The target was a bacterial helicase, or possibly one domain of it.

Target sequence: MGNNEVYLDLETQDIIGEKELRISVACIFKNGYKVFMENEIESLLDELFSSSLVIGFNLFDFDYKVLGAYTEKDLYKFPTIDMLREIKKVLGFRISLNNLAKANLDKQKLGSGLDAVRFWKEGNIEKLIEYCIRDVEVTKDIYQLGKKQGFLYYIERGSNGEKKKVSVKW

Starting minibinder: MEDLFEKLLNPDMTYEEREKELKELMKEFRREGNRPLVRMAEIILKMVEDEDDPDSIRELLERLRAAYRRARRQR

Predicted starting complex, target first:
């Protein structure tokens, strides 16, 4: 059954810092949405370890690095599809999730990581959770679209909105 | 180093120009062995490559410059 796949996204308490970034909230989709605060990351890890596949965007270079401060386990051994890594293999350069959302899901605009940091610093946990769930939803929709049709649109860098195709095999 | 920050904070700079100058700044941070500054710059570089919001990029570049100045004062 496909219900062993998990879609993952993390938000952090700040975007940059001289010290390691701390998690504010993590969200997954695994037979439904689930949310984990920083003190619940052990439970998040249990969900990841019990899954057959972890799916996300920029997992190897961001989420797994951040999670590395919360566990001694080797996160890079999870069966993983990192959509950014797969797209970069084909294009030779990175494309943001926001770019993909604009190109494929039409009229959806994601906030920035600074918005999530602001929500956390203001104590607006409800909006922070909404933001994180929305990012997981977009991640899931992009993955499923690419799996269905074998390609994704993206907006060419420095263009006036020209869409190009990238072949994806996941 | 301050001259690279002045270039990076110029509002007229294109994303491509900013990418180039930020990579040069990162080379210097690596040469000096300042890993926290490298990590911060890498995150900003990814935002530049993604053509993210210019005001957000400028805000983070200012924070990077402040961190550089603190590190320099402790030498």
């Amino acid at each position: 059954m496909g219900n062993n796949e998990v879609y993952l996204d993390l938000e952090t308490q700040d975007i940059i810092g001289e010290k390691e970034l701390r998690i504010s909230v993590a969200c997954i989709f695994k037979n439904g949405y689930k949310v984990f605060m920083e003190n619940e990351i052990e439970s998040l890890l249990d969900e990841l370890f019990s899954s057959s596949l972890v799916i996300g965007f920029n997992l190897f270079d961001f989420d797994y690095k951040v999670l590395g401060a919360y566990t001694e386990k080797d996160l890079y051994k999870f069966p993983t599809i990192d959509m950014l890594r797969e797209i970069k293999k084909v294009l030779g350069f990175r494309i943001s999730l926001n770019n993909l959302a604009k190109a494929n899901l039409d009229k959806q605009k994601l906030g920035s990581g600074l918005d999530a940091v602001r929500f956390w610093k203001e104590g607006n946990i409800e909006k922070l959770i909404e933001y994180c769930i929305r990012d997981v939803e977009v991640t899931k929709d992009i993955y499923q679209l690419g799996k269905k049709q074998g390609f994704l649109y993206y907006i060419e860098r420095g263009s006036n909105g020209e869409k190009k195709k990238v072949s994806v095999k996941w | 180093m301050e001259d690279l920050f002045e270039k990076l904070l110029n509002p007229d700079m294109t994303y491509e120009e900013r990418e180039k100058e930020l990579k040069e700044l990162m080379k210097e941070f690596r040469r000096e062995g300042n890993r926290p500054l490298v990590r911060m710059a890498e995150i900003i570089l990814k935002m530049v490559e993604d053509e993210d919001d210019p005001d957000s990029i400028r805000e983070l570049l200012e924070r990077l410059r402040a961190a550089y100045r603190r590190a320099r004062r402790q030498r």

All structures and changes in binding came from computed predictions of each variant's interface, not from measurements.

Round 1 made the binder replacements M40N/A67M and gave a better predicted binder, which became the incumbent. In helix 3, Met40 had rested against the target's Ile16, Gly17 and Glu18. Asn40 stayed on Ile16 and hydrogen-bonded to the Gly17 backbone. In helix 4, Ala67 had only grazed target Glu18, whereas Met67 covered all three loop residues. The pair may have added a polar anchor while keeping the loop covered, but neither was tested alone.

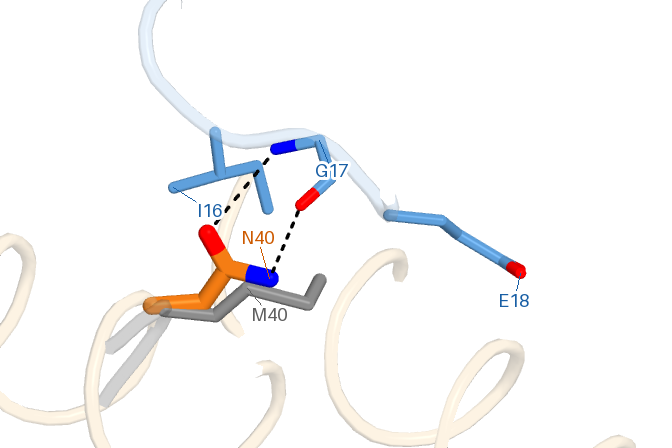
M40N, with the old side chain in gray, the new one in orange, and target Ile16, Gly17 and Glu18 in blue. In every panel, a dashed line is a polar contact in that particular model; the discussion ignores those that don't recur across predictions.

Round 2 tried E59S/L60F, a far poorer predicted binder. Phe60 kept the leucine's contacts with target Ile15 and Ile16 and also reached Leu114, which Glu59 had brushed and Ser59 did not. Elsewhere, binder Glu51 lost its hydrogen bond to the backbone of target Gly158. These modest changes did not explain so large a drop.

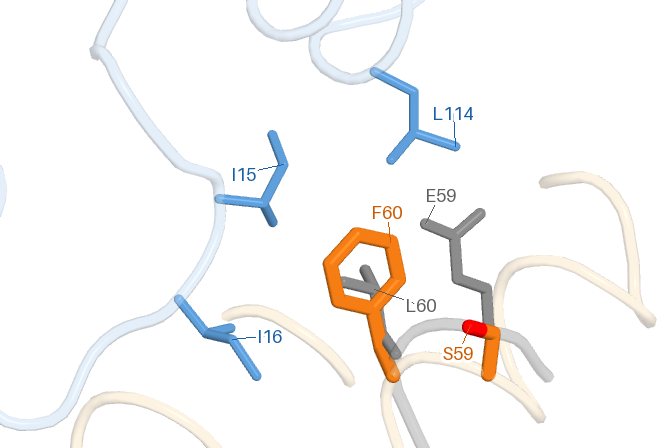
E59S/L60F beside target Ile15, Ile16 and Leu114.

In round 3, E19M/E51L/D52K made a much poorer predicted binder that could not be placed reliably on the target. In the incumbent, Glu19 and Glu51 had both formed salt bridges with target Arg157, while Asp52 lay at the edge of target Ser112. Removing both acidic partners of that arginine was a plausible cause.

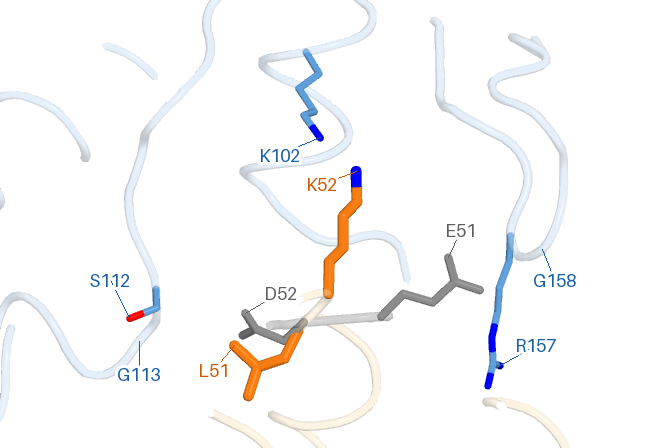
E51L/D52K overlaid on the incumbent's pose, with target Lys102, Ser112, Gly113, Arg157 and Gly158.

Round 4, E19Q/R39L/E51K, also yielded a far poorer predicted binder with no dependable placement. The same two glutamates were gone, and a lysine now stood where it might repel target Arg157. Leucine also lacked the polar side chain of binder Arg39, which had hydrogen-bonded to the backbone of target Gly17.

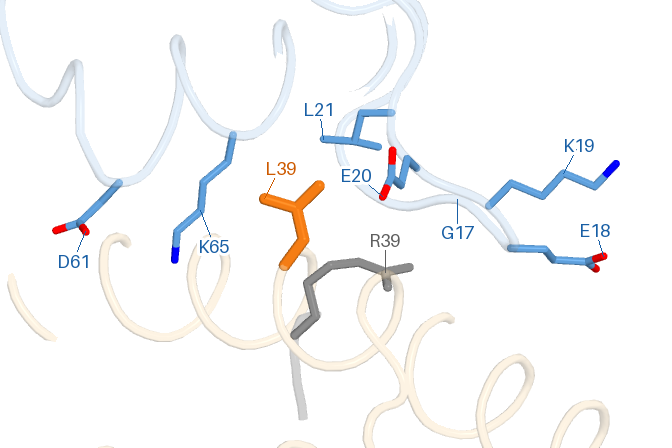
R39L with target Gly17, Glu18, Lys19, Glu20, Leu21, Asp61 and Lys65.

With E49Y/D50E in round 5, the design was a poorer predicted binder. Tyr49 stayed against target Arg94 and added a hydrogen bond to it. Asp50 had bridged to that arginine and touched target Ser96, but the longer Glu50 paired with target Lys109 instead. Binder Glu16 also took over from Glu19 at target Arg157. Keeping a negative charge at position 50 was perhaps not enough when the reach changed.

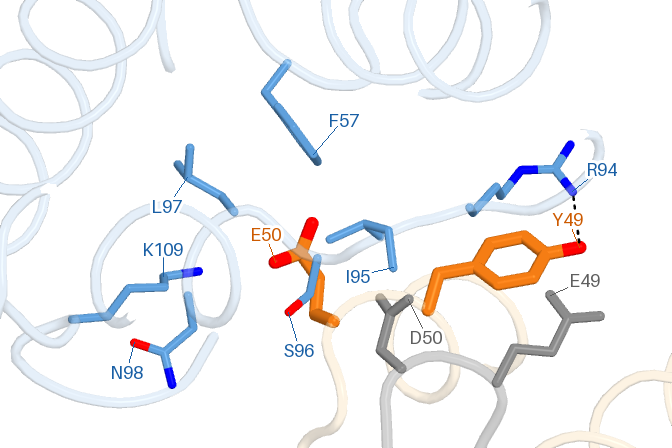
E49Y/D50E among target Phe57, Arg94, Ile95, Ser96, Leu97, Asn98 and Lys109.

Round 6 tested S56Q, and predicted binding was essentially unchanged. Ser56 had only skimmed target Ser112 and Leu114, while the longer glutamine hydrogen-bonded to the first and leaned on the second. The closer contact brought no evident benefit, and the replacement was not kept.

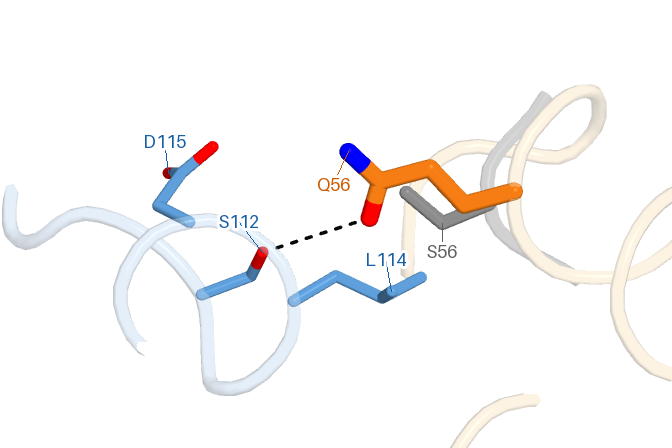
S56Q near target Ser112, Leu114 and Asp115.

Round 7 introduced E51L/D52E, giving a comparable predicted binder that was not carried forward. Leu51 still lay against target Arg157, without the salt bridge or the hydrogen bond to target Gly158. Glu52, like the aspartate, hardly reached target Ser112. The charge at position 51 thus seemed dispensable here, which pointed toward the loss of Glu19, the added lysine or their combination with Leu51 as the trouble in round 3.

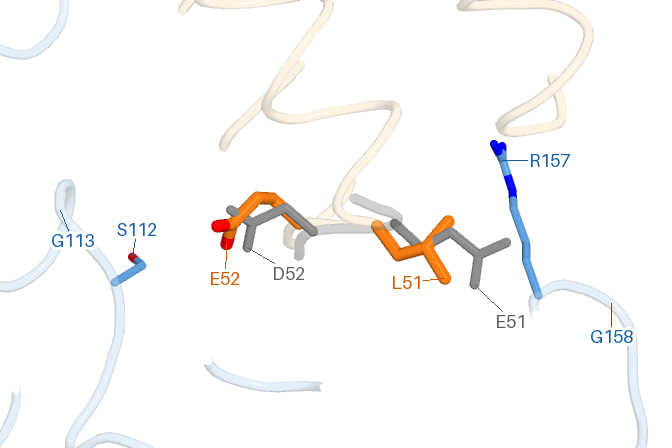
E51L/D52E with target Ser112, Gly113, Arg157 and Gly158.

The round 8 variant, I44L/E49I, was neither a better nor a poorer predicted binder, so the incumbent stood. Leu44 gave up a marginal contact with target Ile16. Ile49 sat against target Arg94 as the glutamate had, suggesting that this contact needed no charge. Binder Glu51 lost some of its hold on target Arg157 and Gly158 at no apparent net cost.

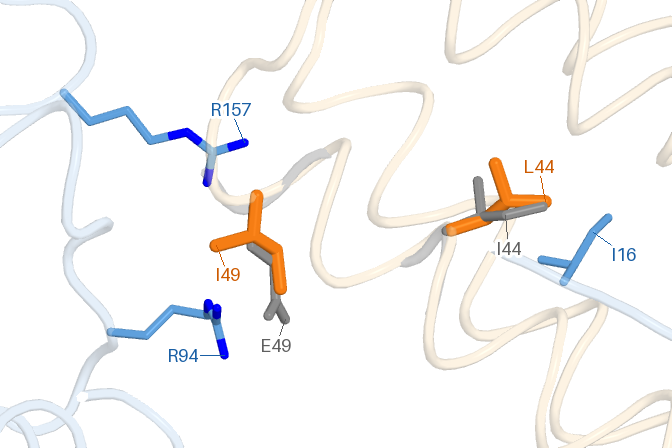
I44L/E49I alongside target Ile16, Arg94 and Arg157.

Round 9 brought in N40F/D50W and produced a far poorer predicted binder, whose position on the target was uncertain. Phenylalanine could not offer Asn40's side-chain hydrogen bonding near target Gly17, nor tryptophan Asp50's salt bridge to target Arg94. Either loss, or the added bulk, could have been responsible.

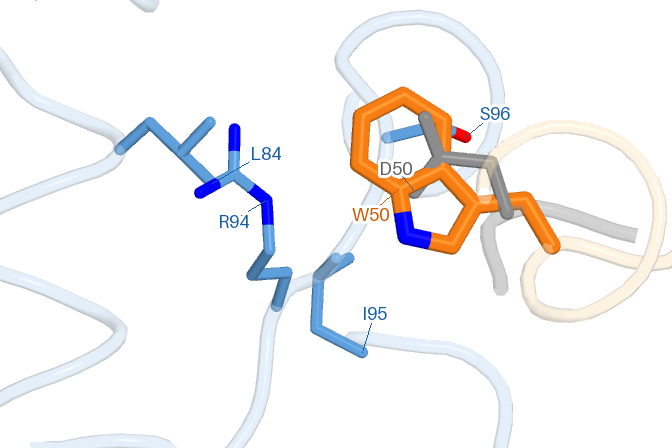
D50W with target Leu84, Arg94, Ile95 and Ser96.

In round 10, P36Q/M47W/R63Q gave a better predicted binder, and all three replacements were kept. Pro36 had scarcely met target Glu18, whereas Gln36 lay against it and hydrogen-bonded to the neighbouring Gly17 backbone. Met47 had just reached target Ile15, but Trp47 spread across Ile15, Ser112 and Leu114. Gln63 remained on target Ile16, shedding both the arginine's salt bridge to target Asp14 and its closeness to the like-charged target Lys121. Broader coverage by the indole ring probably helped, though no variant isolated it.

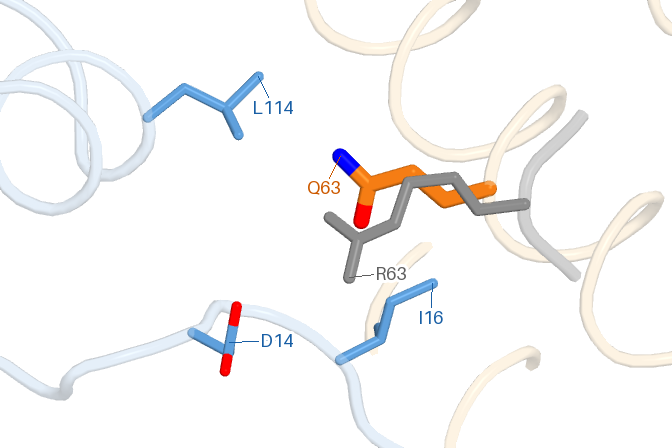
R63Q beside target Asp14, Ile16 and Leu114.

Round 11 tested K46M, a better predicted binder that became the incumbent. Lys46 had lain against target Arg94, putting two positive groups near each other. Methionine kept that contact and added one with target Asp61, while binder Arg39 gained a hydrogen bond to the Asp61 backbone despite nearing target Lys65. A long, uncharged side chain likely preserved the packing on Arg94 without the repulsion.

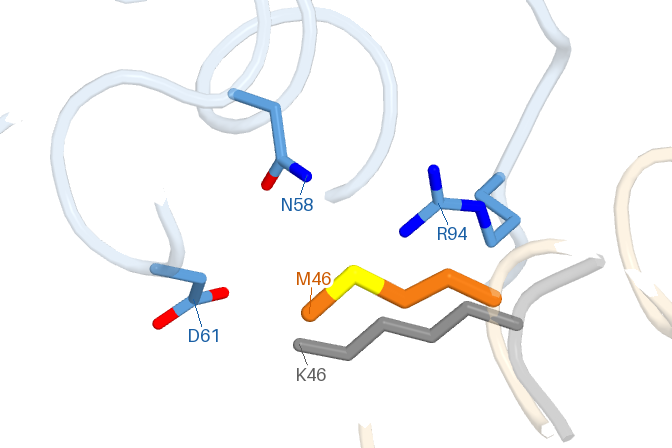
K46M with target Asn58, Asp61 and Arg94.

E42P/E59K/M67L, in round 12, was a poorer predicted binder. Pro42 and Lys59 made no lasting target contacts, where Glu42 had grazed target Lys65 and Glu59 had rested on target Leu114. Leu67 retained only a trace of the methionine's contact with the target's Ile16 loop. The binder shifted, losing the bridge from its Glu19 to target Arg157. Proline may have distorted helix 3, and uncovering the loop may have contributed.

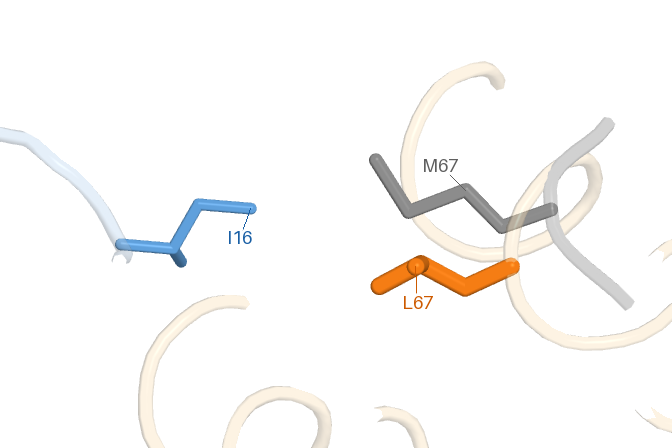
M67L near target Ile16, with the incumbent overlaid on the variant's pose.

Round 13 combined Q36I/E51D/E59V into a poorer predicted binder. Ile36 still touched target Glu18 but lost Lys19 and the hydrogen bond to Gly17, and Val59 fell short of target Leu114. Asp51 kept a salt bridge to target Arg157, although binder Glu19 lost its own. The decline could not be assigned to any one replacement.

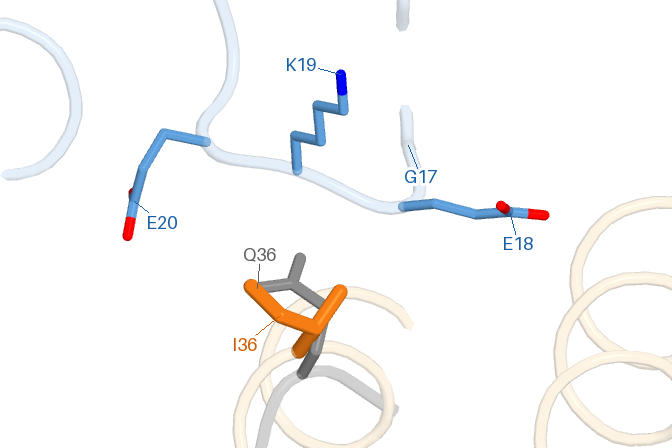
Q36I beside target Gly17, Glu18, Lys19 and Glu20.

Round 14 tried Y15D/D50S, and the result was a far poorer predicted binder. Tyr15 had made no stable contact, and Asp15 only brushed target Arg157. Ser50 stayed on target Ser96 and gained a backbone hydrogen bond to it, but the salt bridge to target Arg94 was gone, which seemed the likelier cause.

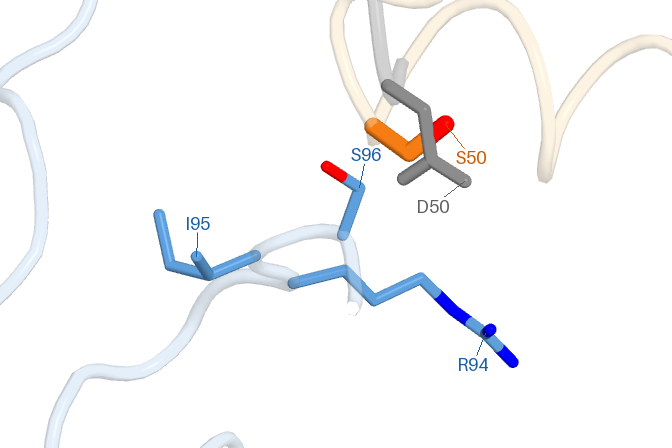
D50S with target Arg94, Ile95 and Ser96.

In round 15, D50S alone made a far poorer predicted binder. The binder moved, and Ser50 met target Phe57 and Asn58 in place of Arg94 and Ser96. The links from binder Glu19 to target Arg157 and from binder Gln36 to target Gly17 also broke. Losing Asp50 was therefore enough for a large drop, probably because its salt bridge helped position the binder.

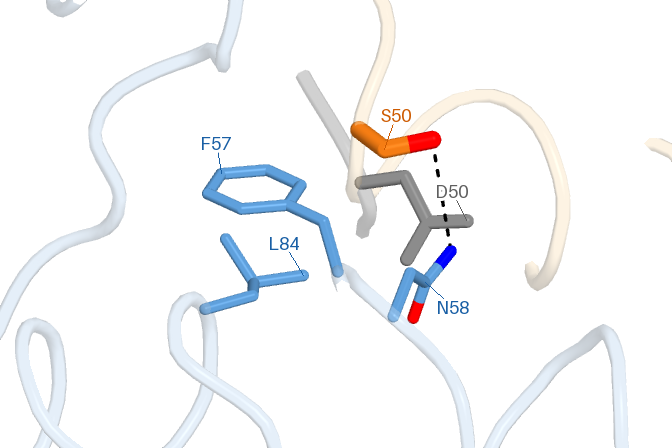
D50S near target Phe57, Asn58 and Leu84, with the incumbent overlaid on the variant's pose.

The best design was the incumbent from round 11. It carried P36Q/M40N/K46M/M47W/R63Q/A67M and was a far better predicted binder than the start, with a confidently modelled interface.

Final sequence: MEDLFEKLLNPDMTYEEREKELKELMKEFRREGNRQLVRNAEIILMWVEDEDDPDSIRELLEQLRAMYRRARRQR

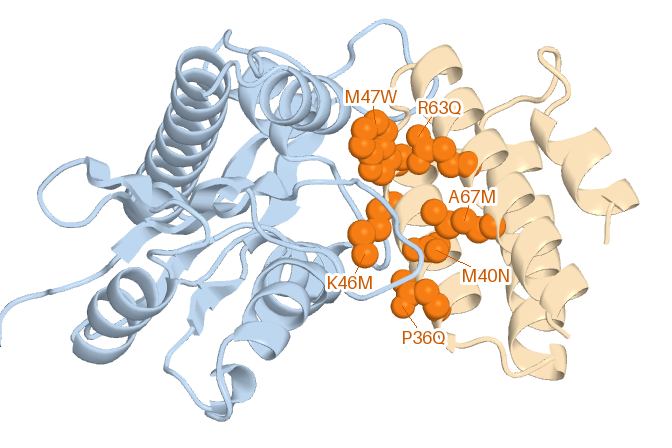
The final complex, with the target in pale blue, the binder in pale orange and the side chains that differ from the start as orange spheres.

The predictions favored a binder whose helices 3 and 4 covered the target loop from Ile15 to Lys19. Binder Ile43, Ile44, Leu60 and Met67 supplied nonpolar surface, the amides Gln36 and Asn40 bonded to the loop's backbone, and a large aromatic at 47 spanned target Ile15 and Leu114, although the replacements among these were only tested in groups. The clearest preferences lay around target Arg94: an uncharged methionine rather than lysine at binder position 46, and a short, acidic aspartate at 50. Less directly, the predictions favored keeping binder Glu19 opposite target Arg157, while binder positions 49, 51 and 56 tolerated some change. They disfavored every variant that replaced Asp50 or Glu59, removed both acids facing Arg157, or put proline at 42, though only the loss of Asp50 was shown to be harmful by itself.